Side-chain chemistry of a minibinder against the UPF0102 protein DDG59_10745

The site considered here mixes greasy side chains with charged and polar ones, across a helical surface and its neighbouring loops. A binder has to cover the former without burying the latter unpartnered. The target is the UPF0102 protein DDG59_10745 from Chloroflexota, possibly a single domain of it, and the binder is a 66-residue minibinder. All structures here are models, so every effect on binding is a prediction rather than a measurement.

Target sequence: MKKLSTRSLGRQGEDLAVQFLERKGYQILERNYNTPFGEIDLIALWNTPQEAKRLVFVEVKMRRTQEFGYPEQSVTAKKLRHLILACQDYLQEHPMEDAEWQIDVLSIEMGIRTKITHLENITVSLDPFIGDQ

Starting binder: MRLTKEQRNEIKAILFEVEQEVNRRLRAFLKKIGMDHGDANELIARVHKIFDKLFEDLDKLLEEFA

The predicted pose of the binder on its target:
Amino acid sequence: MKKLSTRSLGRQGEDLAVQFLERKGYQILERNYNTPFGEIDLIALWNTPQEAKRLVFVEVKMRRTQEFGYPEQSVTAKKLRHLILACQDYLQEHPMEDAEWQIDVLSIEMGIRTKITHLENITVSLDPFIGDQ
Amino acid sequence: MRLTKEQRNEIKAILFEVEQEVNRRLRAFLKKIGMDHGDANELIARVHKIFDKLFEDLDKLLEEFA
């Protein structure tokens, strides 16, 4: 029998991320999207009548609550640089007129209570290296 | 000659901004000339590796000023 527990835990985290985003009003377009530059965990769309469409590439990070640390420190500059290449590949293959785009992080802390932290638009920050200690 | 860790990170952020501009212009140019997507992706990936090395070398250089 194949080992299902590892995939079940990863799928559980992804499912929680999808539910969280859908409750906030996002439409999930893709899950585990592969590009020549790597995998994008989630691709979501924010589309309201009052705003330009916003394409949101989401990195999902799972953490256990036993460890001290801040969720925002879970994406390194090297990972971000690589993720940007993957996102740009998606945009080139799936042109979306009038859409802005951004990269978000969803940090999911698994424990007695599940805590989800949503860090929006992490590529706008001038200094992706501030937390790189 | 001493730089704080924050100052060294600021210098690396400058290189990051340069890298993003290069990526944007390179993708636009390759699209303009009609390069095959597979060939374009290969070139983009190789340029990314050049920047990986540049960041590694910059880190080493900046430690000399720590």

Two binder helices meet the target. The first runs past the target's Phe129, Arg81, Ile84 and Gln88, and the second lies against its Pro36, Phe37, Arg81, His82 and Leu85. Each step mutates the running best, initially the starting binder, and is compared with it.

The first step, Lys5Leu/Phe16Tyr, reduces predicted binding. Both positions are on the binder's first helix, where Lys5 rests against the target's Gln133 and Phe16 against its Arg81 and Ile84. The variant has no reliable pose, so its contacts are unknown. A hydroxyl may be unwelcome beside the hydrophobic Ile84, but the loss of the lysine could also be responsible.

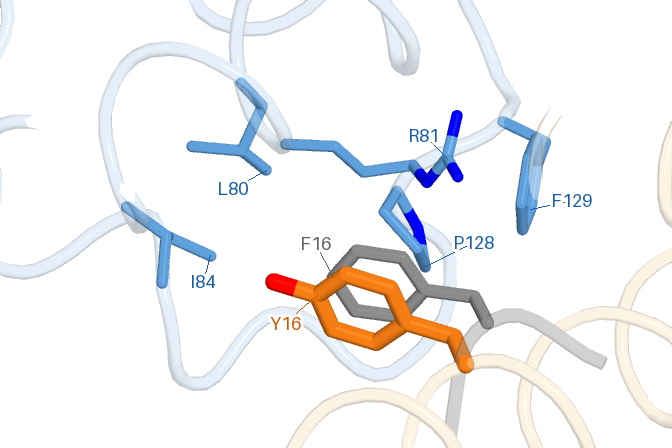
Phe16Tyr near the target's Arg81, Ile84 and Phe129, with the old side chain in gray, the new one in orange and target residues in blue. Here and below, any dashes link polar atoms that lie close in one sampled model; the discussion ignores those that don't recur across predictions.

With Glu19Arg/Phe51Leu, computed binding goes down sharply, and the model cannot place the binder with confidence. Glu19, on the first helix, forms a salt bridge with the target's Arg81, which Phe51 on the second helix only grazes. An arginine at position 19 would face a like charge, a plausible cause that cannot be separated from the loss of the Phe51 ring.

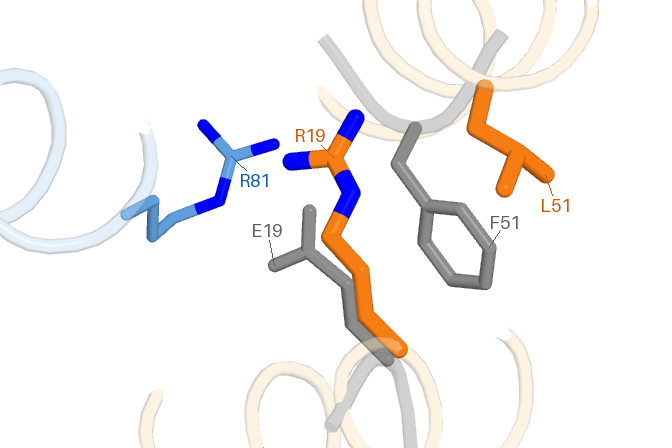
Glu19Arg/Phe51Leu laid onto the earlier pose, beside the target's Arg81.

Phe55Tyr is predicted to be beneficial. On the second helix, the tyrosine lies against the target's Arg81 and Phe129 just as the phenylalanine does. Its hydroxyl makes no new hydrogen bond to the target, so the contacts leave the gain unexplained. Tyr55 enters the running best.

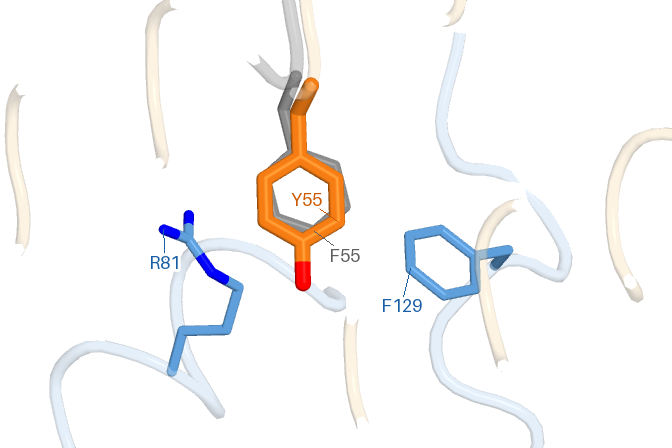
Phe55Tyr with the target's Arg81 and Phe129.

For Lys12Tyr, the predicted effect is strongly positive. Both side chains touch the target's Phe129 from the first helix, and a ring may suit that aromatic neighbour, but the whole pose also shifts. The binder's Phe16 and Glu19 now reach the target's Leu85, and its Gln20 hydrogen-bonds to the target's Gln88. Meanwhile Glu19 loses its salt bridge with Arg81, and the binder's Arg27 its hydrogen bond to the Leu85 backbone. The gain may owe more to this reseating than to the ring itself. Tyr12 is carried forward.

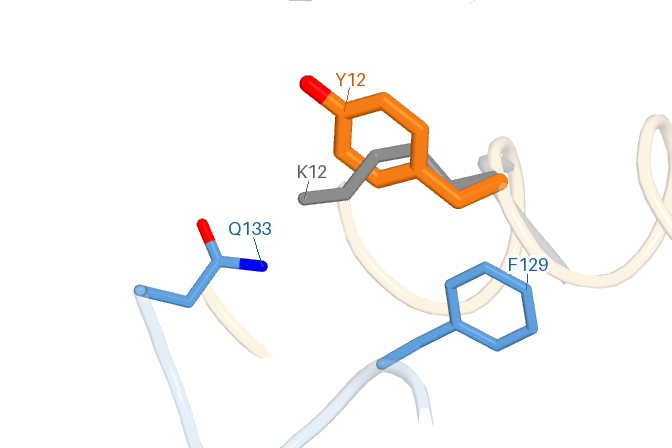
Lys12Tyr near the target's Phe129 and Gln133, with the old binder laid onto the new pose.

The variant Phe16Arg/His48Asn is much less likely to bind, by the model, and yields no trustworthy pose. In the running best, Phe16 sits among the target's Arg81, Ile84, Leu85 and Phe129, while His48 on the second helix touches the target's Phe37 and hydrogen-bonds to its His82. Arginine would bring a positive charge into a largely hydrophobic patch beside Arg81, although this step cannot apportion the loss between the mutations.

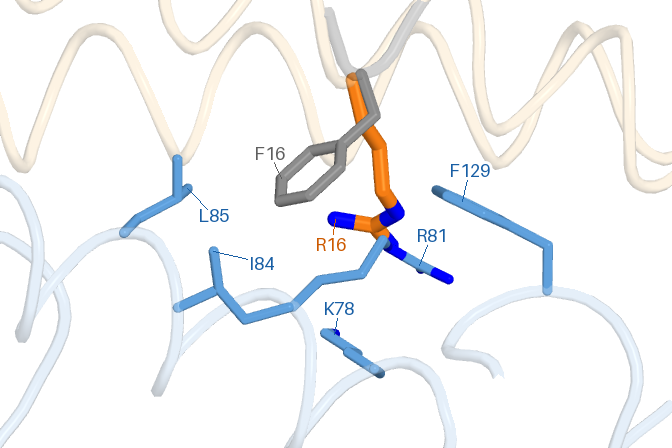
Phe16Arg laid onto the earlier pose, among the target's Lys78, Arg81, Ile84, Leu85 and Phe129.

Asn9Leu/Ile44Glu is predicted to be deleterious. On the first helix, leucine still touches the target's Phe129 but gives up the asparagine's hydrogen bond to that residue's backbone and its contact with Ile130. On the second, glutamate keeps the isoleucine's contact with the target's Pro36, loses Phe37 and comes close to the like-charged Asp89. Either change could be costly, and new salt bridges from the binder's Glu19 and Asp52 to the target's Arg81 do not compensate.

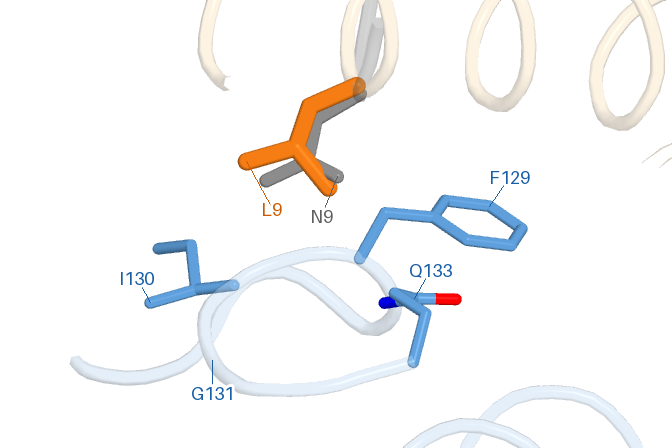
Asn9Leu beside the target's Phe129, Ile130, Gly131 and Gln133.

Predicted binding is improved by Gln20Arg/Asn23Phe, both on the first helix. Arg20 retains the glutamine's hydrogen bond to the target's Gln88, adds a backbone hydrogen bond to the same residue and lies against Ile84. Phe23 touches the target's Phe37, as the asparagine does, and extends to Leu85. Better coverage of these hydrophobic residues probably helps, despite the loss of the hydrogen bond between the binder's His48 and the target's His82. The mutations share the credit, and both join the running best.

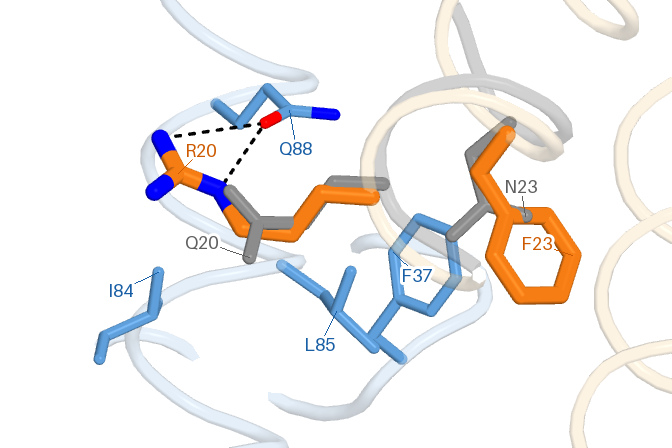
Gln20Arg/Asn23Phe with the target's Phe37, Ile84, Leu85 and Gln88.

The reversion Tyr12Lys leaves predicted binding essentially unchanged. By now Tyr12 only brushes the target's Phe129, and lysine can lie against that ring. The mutation that earlier brought a large predicted gain is thus dispensable in this background, perhaps because positions 20 and 23 now help to hold the pose. The running best keeps Tyr12.

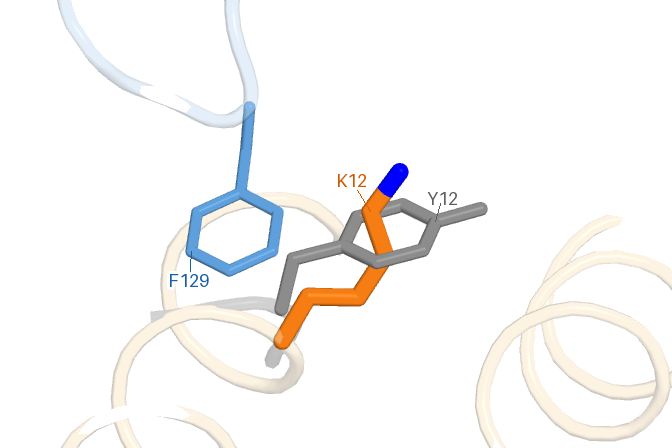
Tyr12Lys beside the target's Phe129.

Phe16Lys/Arg20Trp sends computed binding steeply down, with no credible pose remaining. It removes both the ring lodged among the target's Arg81, Ile84, Leu85 and Phe129 and the arginine that bonds to its Gln88. A charge in the hydrophobic patch is a likely liability, though the bulky tryptophan may contribute.

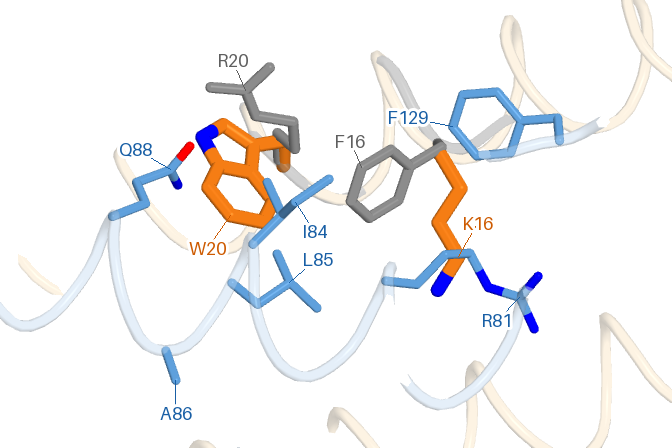
Phe16Lys/Arg20Trp laid onto the earlier pose, near the target's Arg81, Ile84, Leu85, Gln88 and Phe129.

Ala28Ser is predicted to be neutral. Alanine, late in the first helix, scarcely reaches the target's Gln92, whereas serine hydrogen-bonds to it. A bond at the edge of an interface may do little more than replace one with water. The serine is not retained.

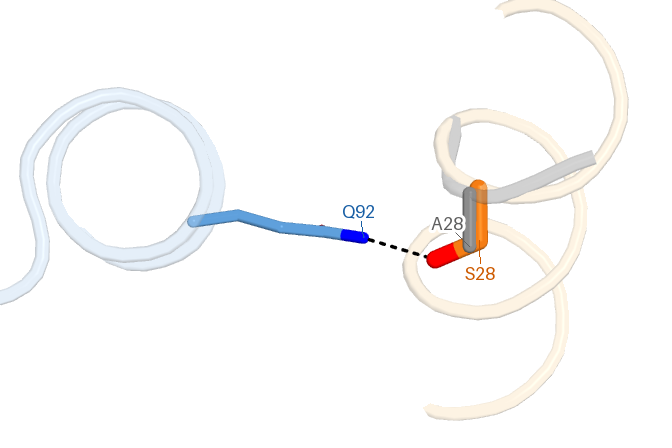
Ala28Ser beside the target's Gln92.

Combined as Tyr12Lys/Ala28Ser, these mutations again have no appreciable predicted effect. Lys12 rests on the target's Phe129 and Ser28 bonds to its Gln92, as they do singly. Elsewhere the binder's Asp52 pairs with the target's Arg81 and Tyr55 reaches Phe129, while Phe23 slips off Leu85. The running best stays as it is.

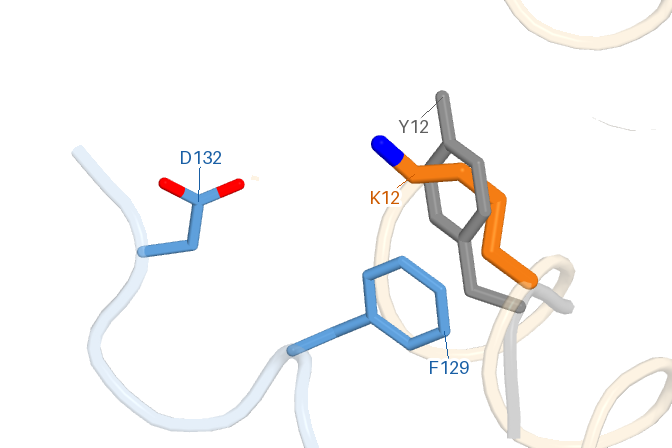
Tyr12Lys near the target's Phe129 and Asp132.

With His48Val, computed binding holds level. Valine touches the target's Phe37 and His82 as histidine does, so the imidazole appears unnecessary. Salt bridges form from the binder's Glu19 and Asp52 to the target's Arg81, and from Asp52 to its Lys78, without a net predicted benefit. His48 remains.

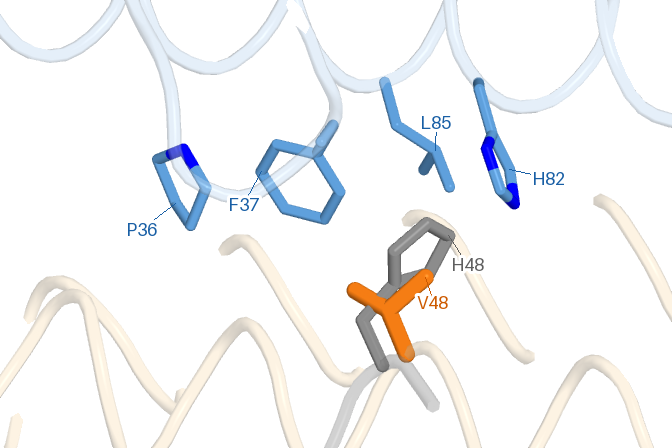
His48Val among the target's Pro36, Phe37, His82 and Leu85.

Phe16Glu is predicted to be highly deleterious, and the binder no longer settles into a dependable pose. This single mutation isolates position 16. Glutamate might in principle pair with the target's Arg81, but it is a poor substitute for a ring against Ile84, Leu85 and Phe129, where a carboxylate would probably lose water for little return.

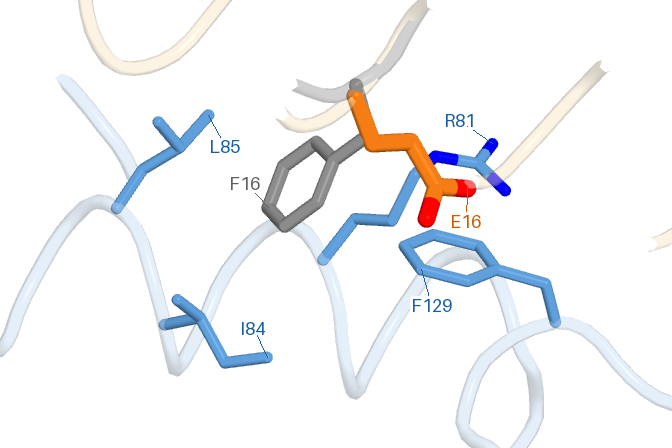
Phe16Glu laid onto the earlier pose, among the target's Arg81, Ile84, Leu85 and Phe129.

His48Lys leaves the design about as likely to bind, by the model, and is not adopted. Lysine preserves the contacts with the target's Phe37 and His82. Since histidine, valine and lysine all serve, this position seems to ask only for some packing surface.

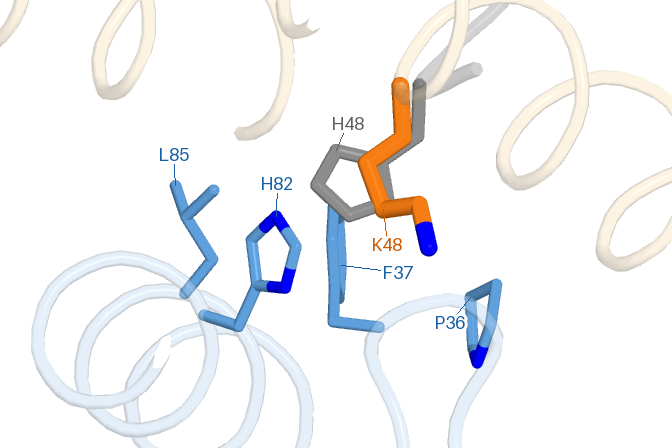
His48Lys among the target's Pro36, Phe37, His82 and Leu85.

The predicted effect of Phe16Ile is negative. Isoleucine keeps contact with the target's Arg81 but loses Ile84, Leu85 and Phe129, and the binder's Phe23 also leaves Leu85. Salt bridges from the binder's Glu19 and Asp52 to Arg81 again appear without repairing the loss. Hydrophobicity alone seems insufficient here: the smaller, branched side chain does less harm than glutamate but lacks the reach of the ring.

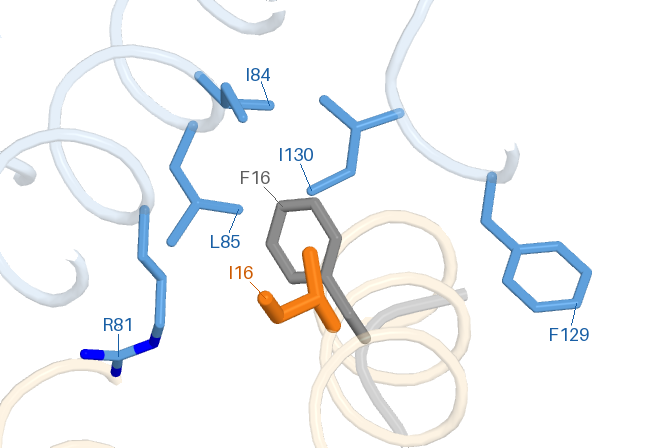
Phe16Ile among the target's Arg81, Ile84, Leu85, Phe129 and Ile130.

Reverting Tyr55Phe is neutral in the prediction. Either ring lies against the target's Arg81. The binder's Glu19 and Asp52 gain salt bridges to that arginine, while its Phe23 loses the target's Leu85. The earlier advantage of the hydroxyl does not show in this background, though Tyr55 stays in the running best.

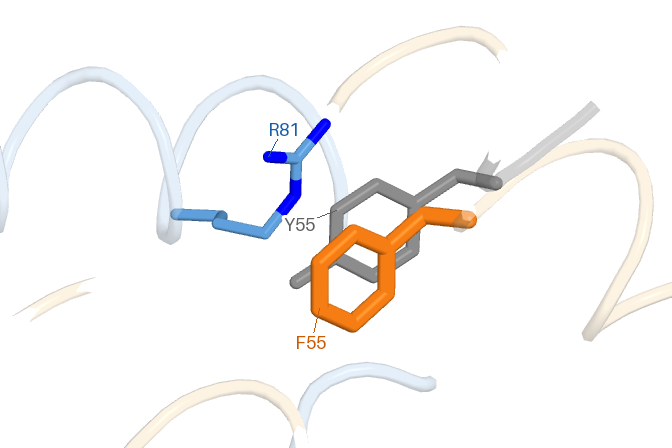
Tyr55Phe beside the target's Arg81.

Predicted binding is also about the same after Arg20Lys. Lysine lies against the target's Gln88 but lacks the arginine's hydrogen bonds and its contact with Ile84, and the binder's Phe23 comes away from Leu85. These contacts therefore seem dispensable. This hints that Phe23 carries the earlier joint gain, although it is never tested alone. Arg20 is kept.

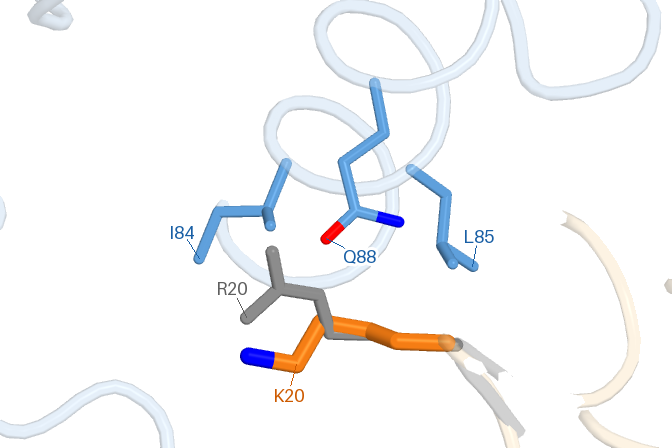
Arg20Lys with the target's Ile84, Leu85 and Gln88.

Ile44Phe greatly reduces predicted binding. Isoleucine fits against the target's Pro36 and Phe37, whereas phenylalanine touches only Pro36. The binder's Ala45 also loses Pro36, and a restored hydrogen bond from its His48 to the target's His82 does not make up the difference. The ring is probably the wrong shape for this space. Glutamate here likewise loses Phe37, suggesting that a close fit to this loop matters.

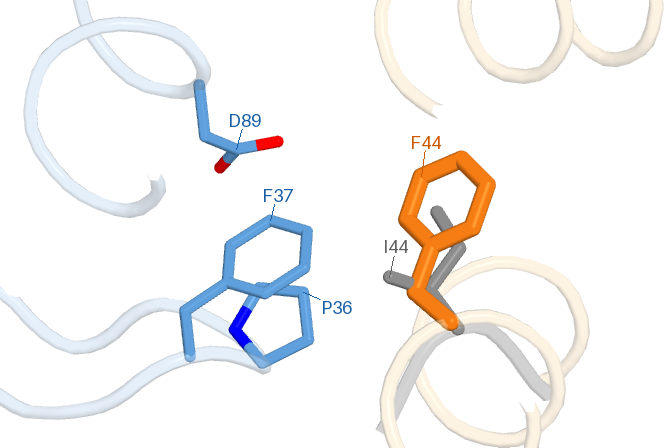
Ile44Phe near the target's Pro36, Phe37 and Asp89.

The best design overall carries Lys12Tyr/Gln20Arg/Asn23Phe/Phe55Tyr. Its predicted binding is far better than that of the starting binder, and its interface is modelled with confidence.

Final binder: MRLTKEQRNEIYAILFEVEREVFRRLRAFLKKIGMDHGDANELIARVHKIFDKLYEDLDKLLEEFA

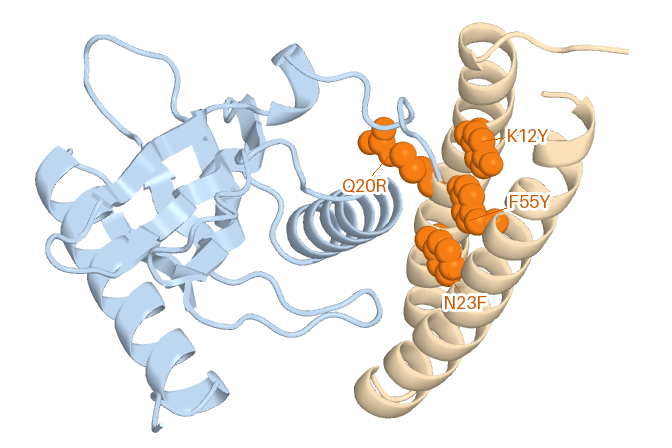
The whole final complex, with the target in pale blue, the binder in pale orange and the side chains that differ from the start as orange spheres.

The predictions favor a binder built around two fitted hydrophobic contacts: phenylalanine at position 16, among the target's Arg81, Ile84, Leu85 and Phe129, and isoleucine at position 44, against its Pro36 and Phe37. They also favor phenylalanine at position 23, beside the target's Phe37, together with a long basic side chain at position 20, near its Gln88. Tyrosines at 12 and 55 help when introduced, but each can later be reverted without a clear predicted cost, and positions 28 and 48 tolerate the single mutations tried. In the final model, the binder's Lys5, Arg27 and Lys31 meet the target's acidic rim of Asp132, Asp89 and Glu93, though these salt bridges are not tested individually.

The predictions argue against a charged or smaller side chain at position 16, against a bulky ring at 44 and, less certainly, against an acid at 44 or an arginine at 19. Extra salt bridges to the target's Arg81 or a hydrogen bond to its Gln92 bring no clear predicted gain, and they are not worth trading for close hydrophobic packing.